User: The target is a DUF4258 domain-containing protein from Methylorubrum.

Target sequence: MDTQSIDVSYQAEPGYDRLSDSEKAEVADRLGNPAAHPELHRHVADDRVLTRIGRTKRVLWTRSEDGRARILSVVDRAGL

Starting antibody Fv, numbered sequentially along each chain: VH: EVQLVESGGGLVKPGGSLKLSCTASGFTFSDSYMSWVRQTPEKRLEWVAFISKDGSKKYYPDTVKGRFTISRDNAENTLYLQMSSLKSEDTAIYYCARRDPYGFDYWGLGTTLTVSS VL: DIQMTQSPSSLSASLGGRVTITCKASQDIIIFLAWYQHKPGKGPRLLIHYTTTLQPGIPSRFSGSGSGRDYSFSISNLEPEDVATYYCLQDLESYSFGAGTKLELK

Backbone model:
């Protein structure tokens, strides 16, 4: 069970702040254990992952050197 | 109607200091992320500072880090930029901008800083 | 740092015509590319975010496209109020603007 903190980059803070509590919980779950839902994650660069959250949202993230998931951007755009 | 009004620009000698202000209206200022962006004489746009809603987190590019301090007073709906150790390359029009998830969606008209001997 | 190379630096076009401006990023910025319009004496205006999405109130004659490192912005059916300088912005990592494109009418 993932309980690790999420690290949010400053350029991602406005988008992350607008996520609901359930969406933030979904982010923590899906980024903490990405192998559980391989179909929700798309590798878009060497170390960057785009992960589906809810119906229309995506979170771009990477794994930091300290092992935490670092959110680089939050996108609310269907069909991405 | 969202309005952002910058003030405090002027002529300063190298090594000097100046504080810019930006007064906000037409939205809940304390719910918004804010930034300063400048336009150089060469017409390039450069981000210079970013501040969280409650003022607790502040971010800068390396070009101004240690010399510029962004701050805010949410009771007065005012954003500030304290600039010190000013250099000629700091000459620019300084814009106050609101940052939402999609971009810098509202900007002021700017205030001009000139750093010259 | 991500550098944005914008071209052309200036262009001139006729009323009713079409222009295209490009930005190339020094690395993959996925879709995190915005376009701004800037007129003298005013602050910049956000036109497009996420490469293709128009801000509310922006006419559909403005459009954007691209992915990866290569992005384009077009204005069709040019009108006099389109005279401005246009900038791209990446906001994937920090904030980097292109150098701008000054649009004039013939």
């Amino acid at each position: 069970m993932d309980t690790q903190s999420i690290d949010v980059s400053y350029q991602a803070e406005p988008g992350y702040d607008r996520l609901s509590d359930s969406e933030k919980a979904e982010v923590a779950d899906r980024l903490g254990n990405p192998a559980a839902h391989p179909e929700l994650h798309r590798h878009v660069a060497d170390d960057r992952v785009l992960t589906r959250i809810g119906r229309t949202k995506r979170v771009l993230w990477t794994r930091s050197e300290d092992g935490r998931a670092r959110i680089l951007s939050v996108v609310d755009r269907a069909g991405l | 109607e969202v309005q952002l009004v910058e003030s405090g620009g002027g002529l300063v000698k190298p090594g000097g200091s100046l504080k810019l202000s930006c007064t906000a209206s037409g939205f809940t200022f304390s719910d918004s992320y804010m930034s300063w962006v400048r336009q150089t004489p060469e017409k390039r746009l450069e981000w210079v500072a970013f501040i969280s809603k409650d003022g607790s987190k502040k971010y800068y590019p390396d070009t101004v880090k240690g010399r510029f301090t962004i701050s805010r007073d949410n009771a007065e709906n005012t954003l500030y930029l304290q600039m010190s150790s000013l250099k000629s390359e700091d000459t620019a029009i300084y814009y106050c901008a609101r940052r939402d998830p999609y971009g810098f969606d509202y900007w002021g008209l700017g205030t001009t800083l000139t750093v010259s001997s | 740092d991500i550098q944005m190379t914008q071209s052309p630096s200036s262009l001139s076009a006729s009323l009713g015509g079409r222009v295209t401006i490009t930005c190339k990023a020094s690395q993959d910025i996925i879709i995190f590319l915005a376009w701004y319009q800037h007129k003298p004496g005013k602050g910049p205006r956000l036109l497009i975010h996420y490469t293709t999405t128009l801000q509310p109130g922006i006419p559909s004659r403005f459009s954007g496209s691209g992915s990866g490192r290569d992005y384009s912005f077009s204005i069709s059916n040019l009108e006099p109020e389109d005279v401005a300088t246009y900038y791209c912005l990446q906001d994937l990592e920090s904030y980097s603007f292109g150098a701008g494109t000054k649009l004039e009418l013939k």

Reply: All structures and binding effects here are model predictions, not experimental findings.

User: True or false: VH K57R/R99L would cost the binder some binding.

Reply: False; it is predicted to gain binding. In CDR-H2, R57 keeps lysine's salt bridge to target E13 and also lies against that residue. In CDR-H3, L99 rests on target P14, which arginine only grazed, plausibly suiting the nonpolar ring better. Either replacement could be responsible, and both carry forward.

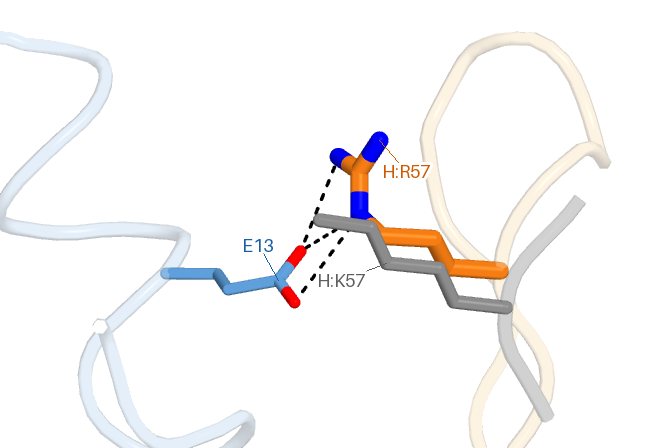
VH K57R beside target E13, with the old side chain gray, the new one orange and target residues blue. Only one of the repeated predictions is pictured each time, with dashes for its possible hydrogen bonds; some don't hold up in repeat predictions, and the text doesn't count them.

User: Is VH K53F with VL L92I beneficial, detrimental or neutral?

Reply: Detrimental, the predictions say. VH K53 forms a salt bridge with target D17, which phenylalanine cannot replace. VL I92 keeps the backbone hydrogen bond to target Q11 and shifts from target L72 to L60. The lost charge pair is the likelier cause, and neither replacement stays.

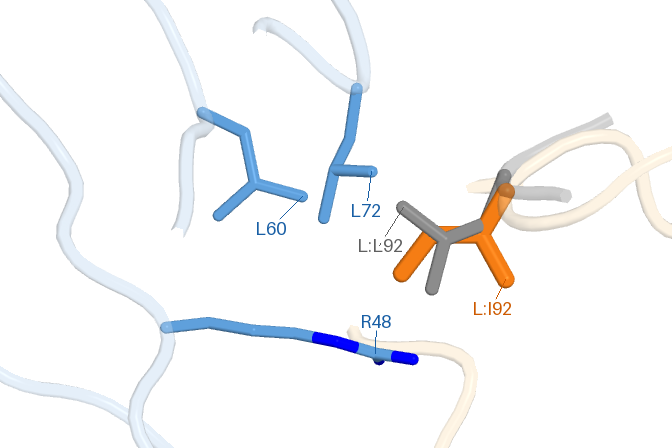
VL L92I with target R48, L60 and L72.

User: Would VH D100S with VL I30R favor binding over the best design so far?

Reply: No, it is predicted to disfavor binding. VL I30, in CDR-L1, touches target L60; arginine reaches target V44 instead but brings its positive charge near target R42, suggesting repulsion. VH position 100 barely meets the target either way. Both are dropped.

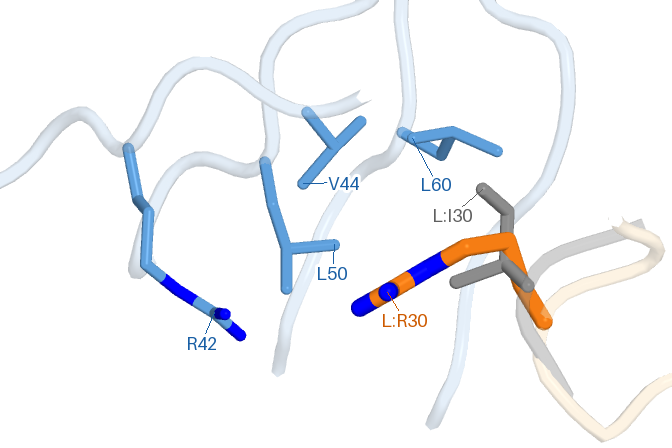
VL I30R with target R42, V44, L50 and L60.

User: True or false: VH Y33H/R57F would cost binding.

Reply: True, and the predicted loss is large. Y33, in CDR-H1, covers target E13, P14 and D17, while R57 pairs with E13. The smaller histidine and uncharged phenylalanine may undermine that patch, but this design has no reliable modelled pose to explain it, and is discarded.

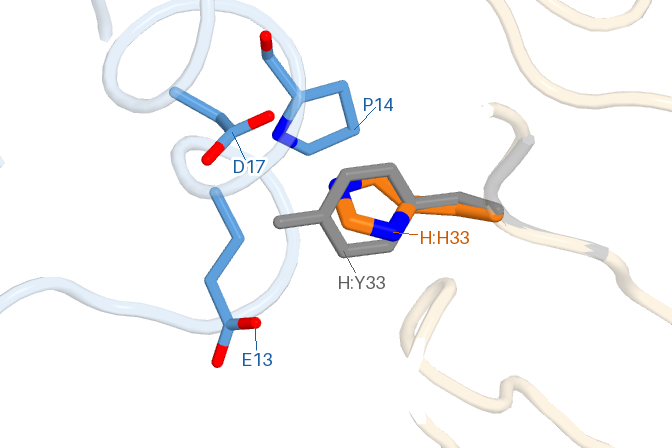
VH Y33H laid onto the earlier design's pose, with target E13, P14 and D17.

User: Which label fits VH D100Y with VL T52D: beneficial, detrimental or neutral?

Reply: Beneficial, as modelled. VH D100 only brushes target P14 and R18, whereas the longer tyrosine lies against R18 and hydrogen-bonds to it. In CDR-L2, VL D52 turns threonine's hydrogen bond with target R77 into a salt bridge. Both suit an arginine partner, and both join the best design so far.

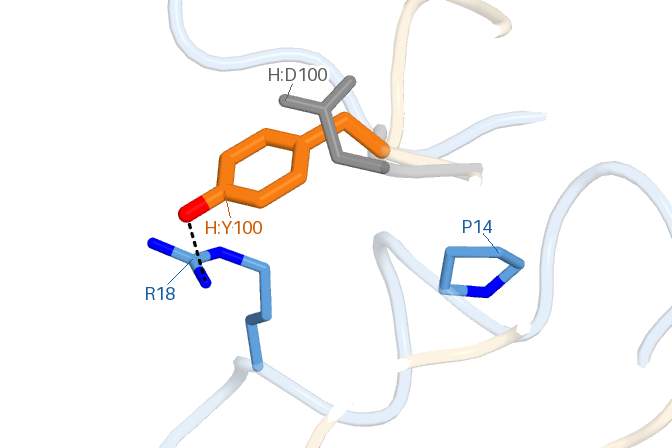
VH D100Y with target P14 and R18.

User: True or false: VL D28E/Y50L/L92D would favor binding.

Reply: False; it is expected to disfavor binding strongly. E28 and D92 gain a backbone hydrogen bond and a salt bridge, respectively, with target R48. However, L50 gives up tyrosine's packing against target V75 and R77, and VH Y100 loses target R18. Those losses apparently outweigh the gains, so none is kept.

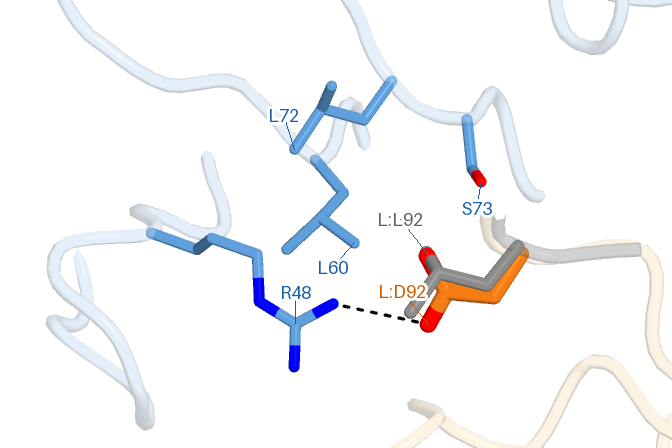
VL L92D with target R48, L60, L72 and S73.

User: Would VH Y33F/F50I with VL L92V cost any binding?

Reply: No; predicted binding is about the same. VH F33 covers the same target residues as tyrosine, suggesting the hydroxyl is dispensable. VH I50 keeps target Y10 but loses E13 and P14, and VL V92 loses the backbone bond to target Q11. The contacts don't explain why this is tolerated. The best design so far stands.

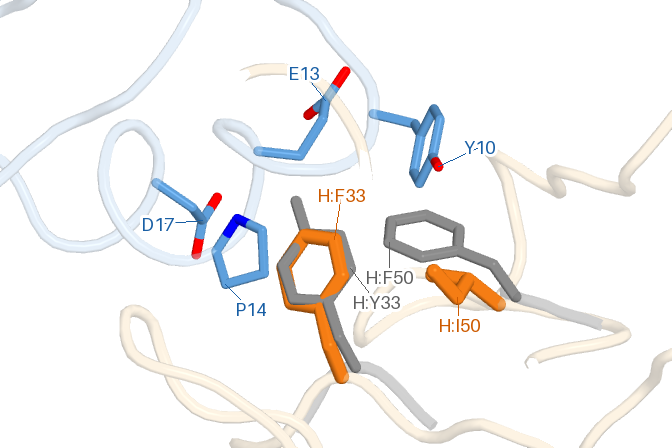
VH Y33F/F50I with target Y10, E13, P14 and D17.

User: Choose a label for VH Y33R with VL L92W: beneficial, detrimental or neutral.

Reply: Detrimental, by a wide predicted margin. Arginine removes the ring lying over target P14, and tryptophan adds bulk where the VL backbone meets target Q11. Either might disrupt the fit, but no trustworthy pose emerges to show how. Neither carries forward.

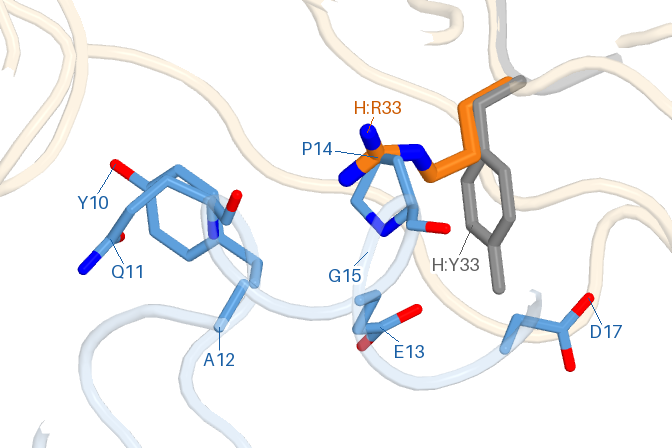
VH Y33R laid onto the earlier design's pose, with target residues including E13, P14 and D17.

User: True or false: VH S52L with VL E93D would favor binding.

Reply: False; predicted binding falls sharply. VH S52 hardly touches target E13. Leucine presses against it, while VH F50 and R57 lose their contacts there, salt bridge included, so the larger side chain probably crowds them out. VL position 93 only skims target Q11 either way. Both are rejected.

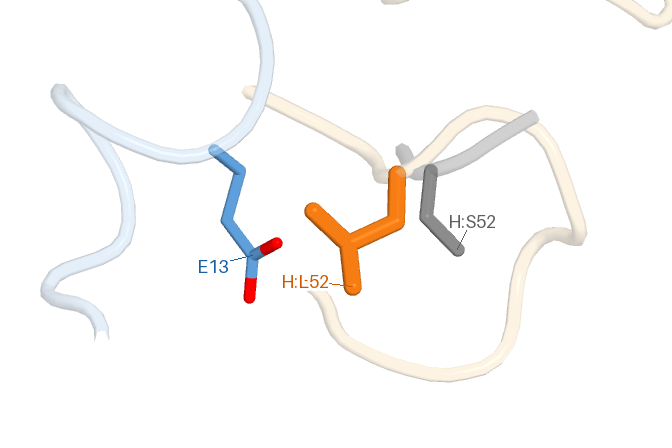
VH S52L beside target E13.

User: Would VH R57K with VL D52S cost binding?

Reply: Yes, a loss is predicted. Lysine preserves the salt bridge to target E13, though VH F50 slips off that residue. VL S52 gives up the salt bridge to target R77 and finds no steady partner, which seems the likelier cause. Neither is adopted.

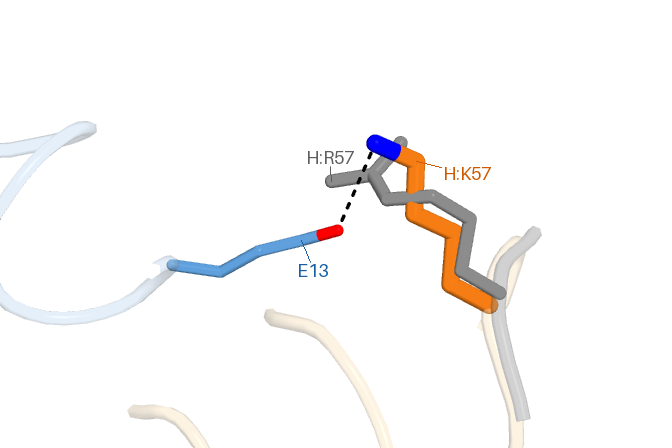
VH R57K beside target E13.

User: Is VH P101E with VL L92M beneficial, detrimental or neutral?

Reply: Beneficial in the predictions. VH position 101 trades proline's packing against target P14, G15 and R18 for a salt bridge with R18. Flexible VL M92 keeps the backbone bond to target Q11 and reaches nonpolar L60. VL Q27 and E93 also engage target R48. The credit can't be divided, and both replacements carry forward.

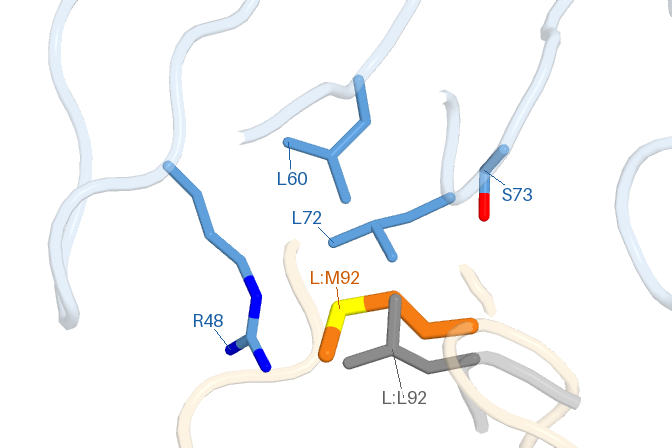
VL L92M with target R48, L60, L72 and S73.

User: True or false: VH R57P with VL D91V/S94P would favor binding.

Reply: False; it is predicted to disfavor binding heavily. VH P57 loses the salt bridge to target E13. In CDR-L3, P94 still touches target Y10 but, lacking a hydroxyl and a backbone NH, forfeits serine's hydrogen bonds to Y10 and Q11. VL V91 loses only faint contacts. All are dropped.

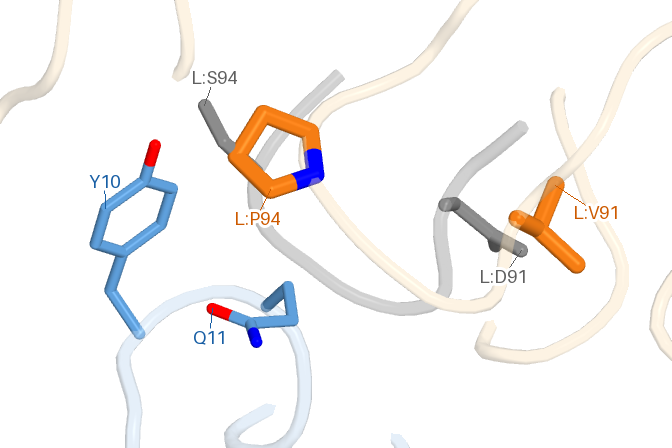
VL D91V/S94P with target Y10 and Q11.

User: Would VL D91E/E93W cost the binder some binding?

Reply: Yes, a great deal, as modelled. W93 rests against target L72 but sacrifices glutamate's salt bridge with R48, while position 91 stays marginal. This spot seems to prefer charge to nonpolar bulk, though the replacements aren't separated. Neither stays.

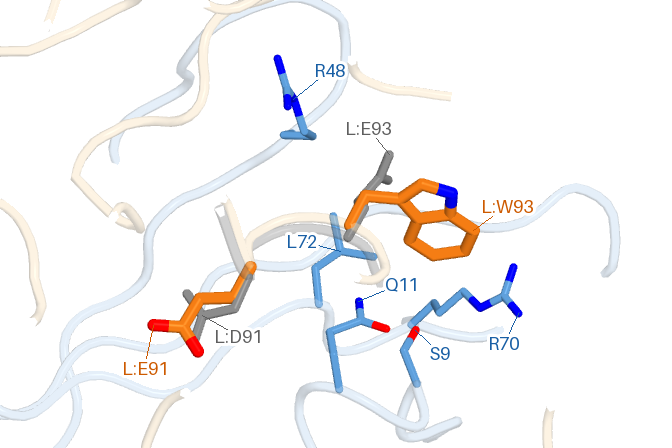
VL D91E/E93W with target Q11, R48, R70 and L72.

User: Beneficial, detrimental or neutral: VH E101M with VL Q27A?

Reply: Neutral, by prediction. VH M101 exchanges the salt bridge to target R18 for packing along G15, V74, V75 and D76. VL A27 loses glutamine's hydrogen bond to target R48. The new packing may offset the lost polar contacts. The best design so far is unchanged.

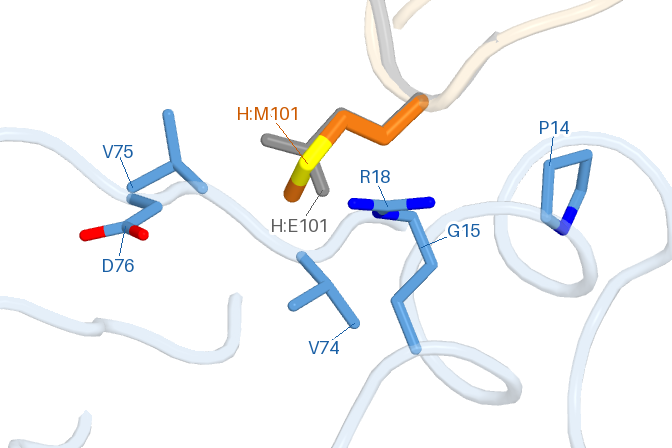
VH E101M with target G15, R18, V74, V75 and D76.

User: True or false: VL Y50F/D52P would favor binding.

Reply: False; a large loss is predicted. F50 still touches target V75, but the backbone hydrogen bond to R77 disappears, as does the salt bridge from position 52. VH E101 also loses target R18. Proline may distort CDR-L2 besides removing its acid. Both are discarded.

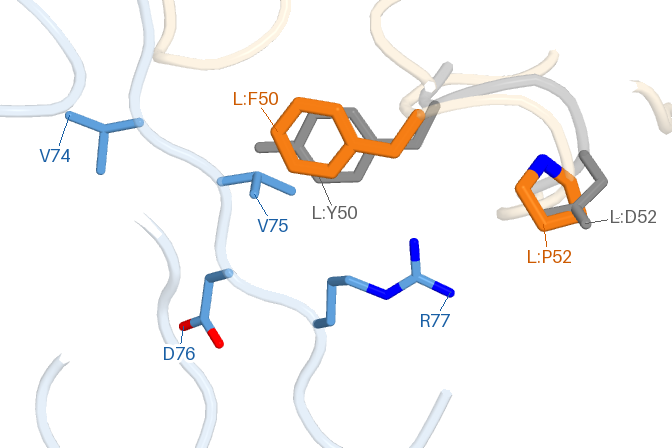
VL Y50F/D52P with target V74, V75, D76 and R77.

User: True or false: VH Y33F with VL F32L/S94G would cost binding.

Reply: False; it gains predicted binding, and all are kept. VH F33 still covers target E13, P14 and D17. VL L32 makes lighter contact with target S73 and V75, and VL G94 loses target Y10 but retains the backbone bond to Q11. VH E101 gains a hydrogen bond to the backbone of target D76, while VL Y50 loses its bond to R77. These contacts don't clearly explain the gain.

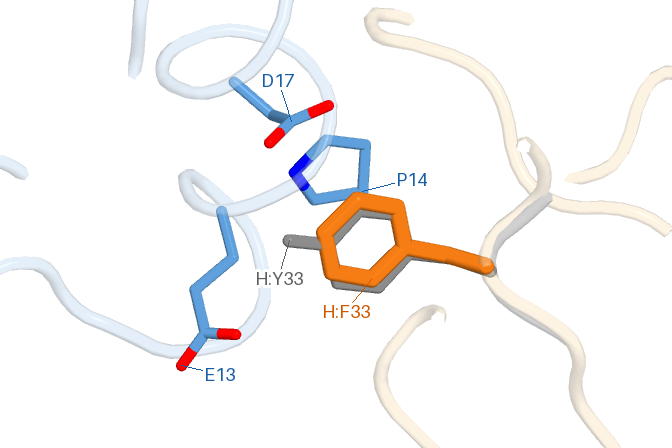
VH Y33F with target E13, P14 and D17.

User: Which design is best overall?

Reply: This last one, with a confidently modelled interface and far better predicted binding than the start. It carries VH Y33F/K57R/R99L/D100Y/P101E and VL F32L/T52D/L92M/S94G.

Final sequence: VH: EVQLVESGGGLVKPGGSLKLSCTASGFTFSDSFMSWVRQTPEKRLEWVAFISKDGSRKYYPDTVKGRFTISRDNAENTLYLQMSSLKSEDTAIYYCARLYEYGFDYWGLGTTLTVSS VL: DIQMTQSPSSLSASLGGRVTITCKASQDIIILLAWYQHKPGKGPRLLIHYTDTLQPGIPSRFSGSGSGRDYSFSISNLEPEDVATYYCLQDMEGYSFGAGTKLELK

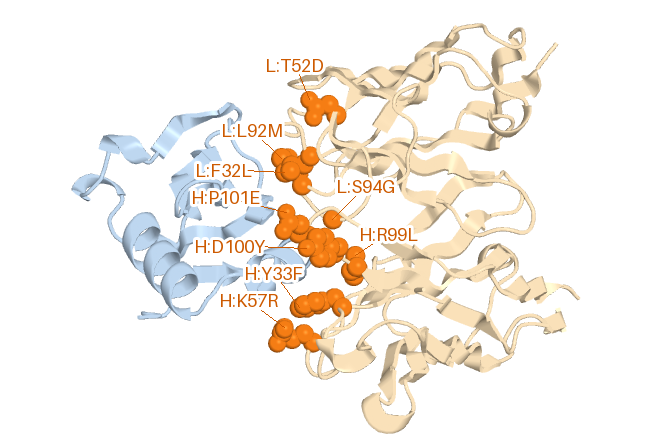
The final complex, with the target pale blue, the binder pale orange and side chains that differ from the start as orange spheres.

User: What does this target want from a binder?

Reply: The predictions favor aromatic packing bordered by matched charges, though no replacement is tested alone. Along the target's helical stretch, that means tyrosine or phenylalanine at VH 33 over P14, with VH W47, Y59 and VL Y95 around Y10. Basic VH 53 and 57 meet target D17 and E13. Target R18 suits VH Y100 and E101, although methionine appears tolerable at 101.

Elsewhere, they favor acids at VL 52 and 93, facing target R77 and R48, tyrosine at VL 50 against target V75, and nonpolar VL 30 and 92 near target L60. The CDR-L3 backbone bonds to target Q11.

They argue against positive charge at VL 30, bulk at VH 52, histidine or arginine at VH 33, tryptophan at VL 92 or 93, and proline at VH 57, VL 52 or VL 94.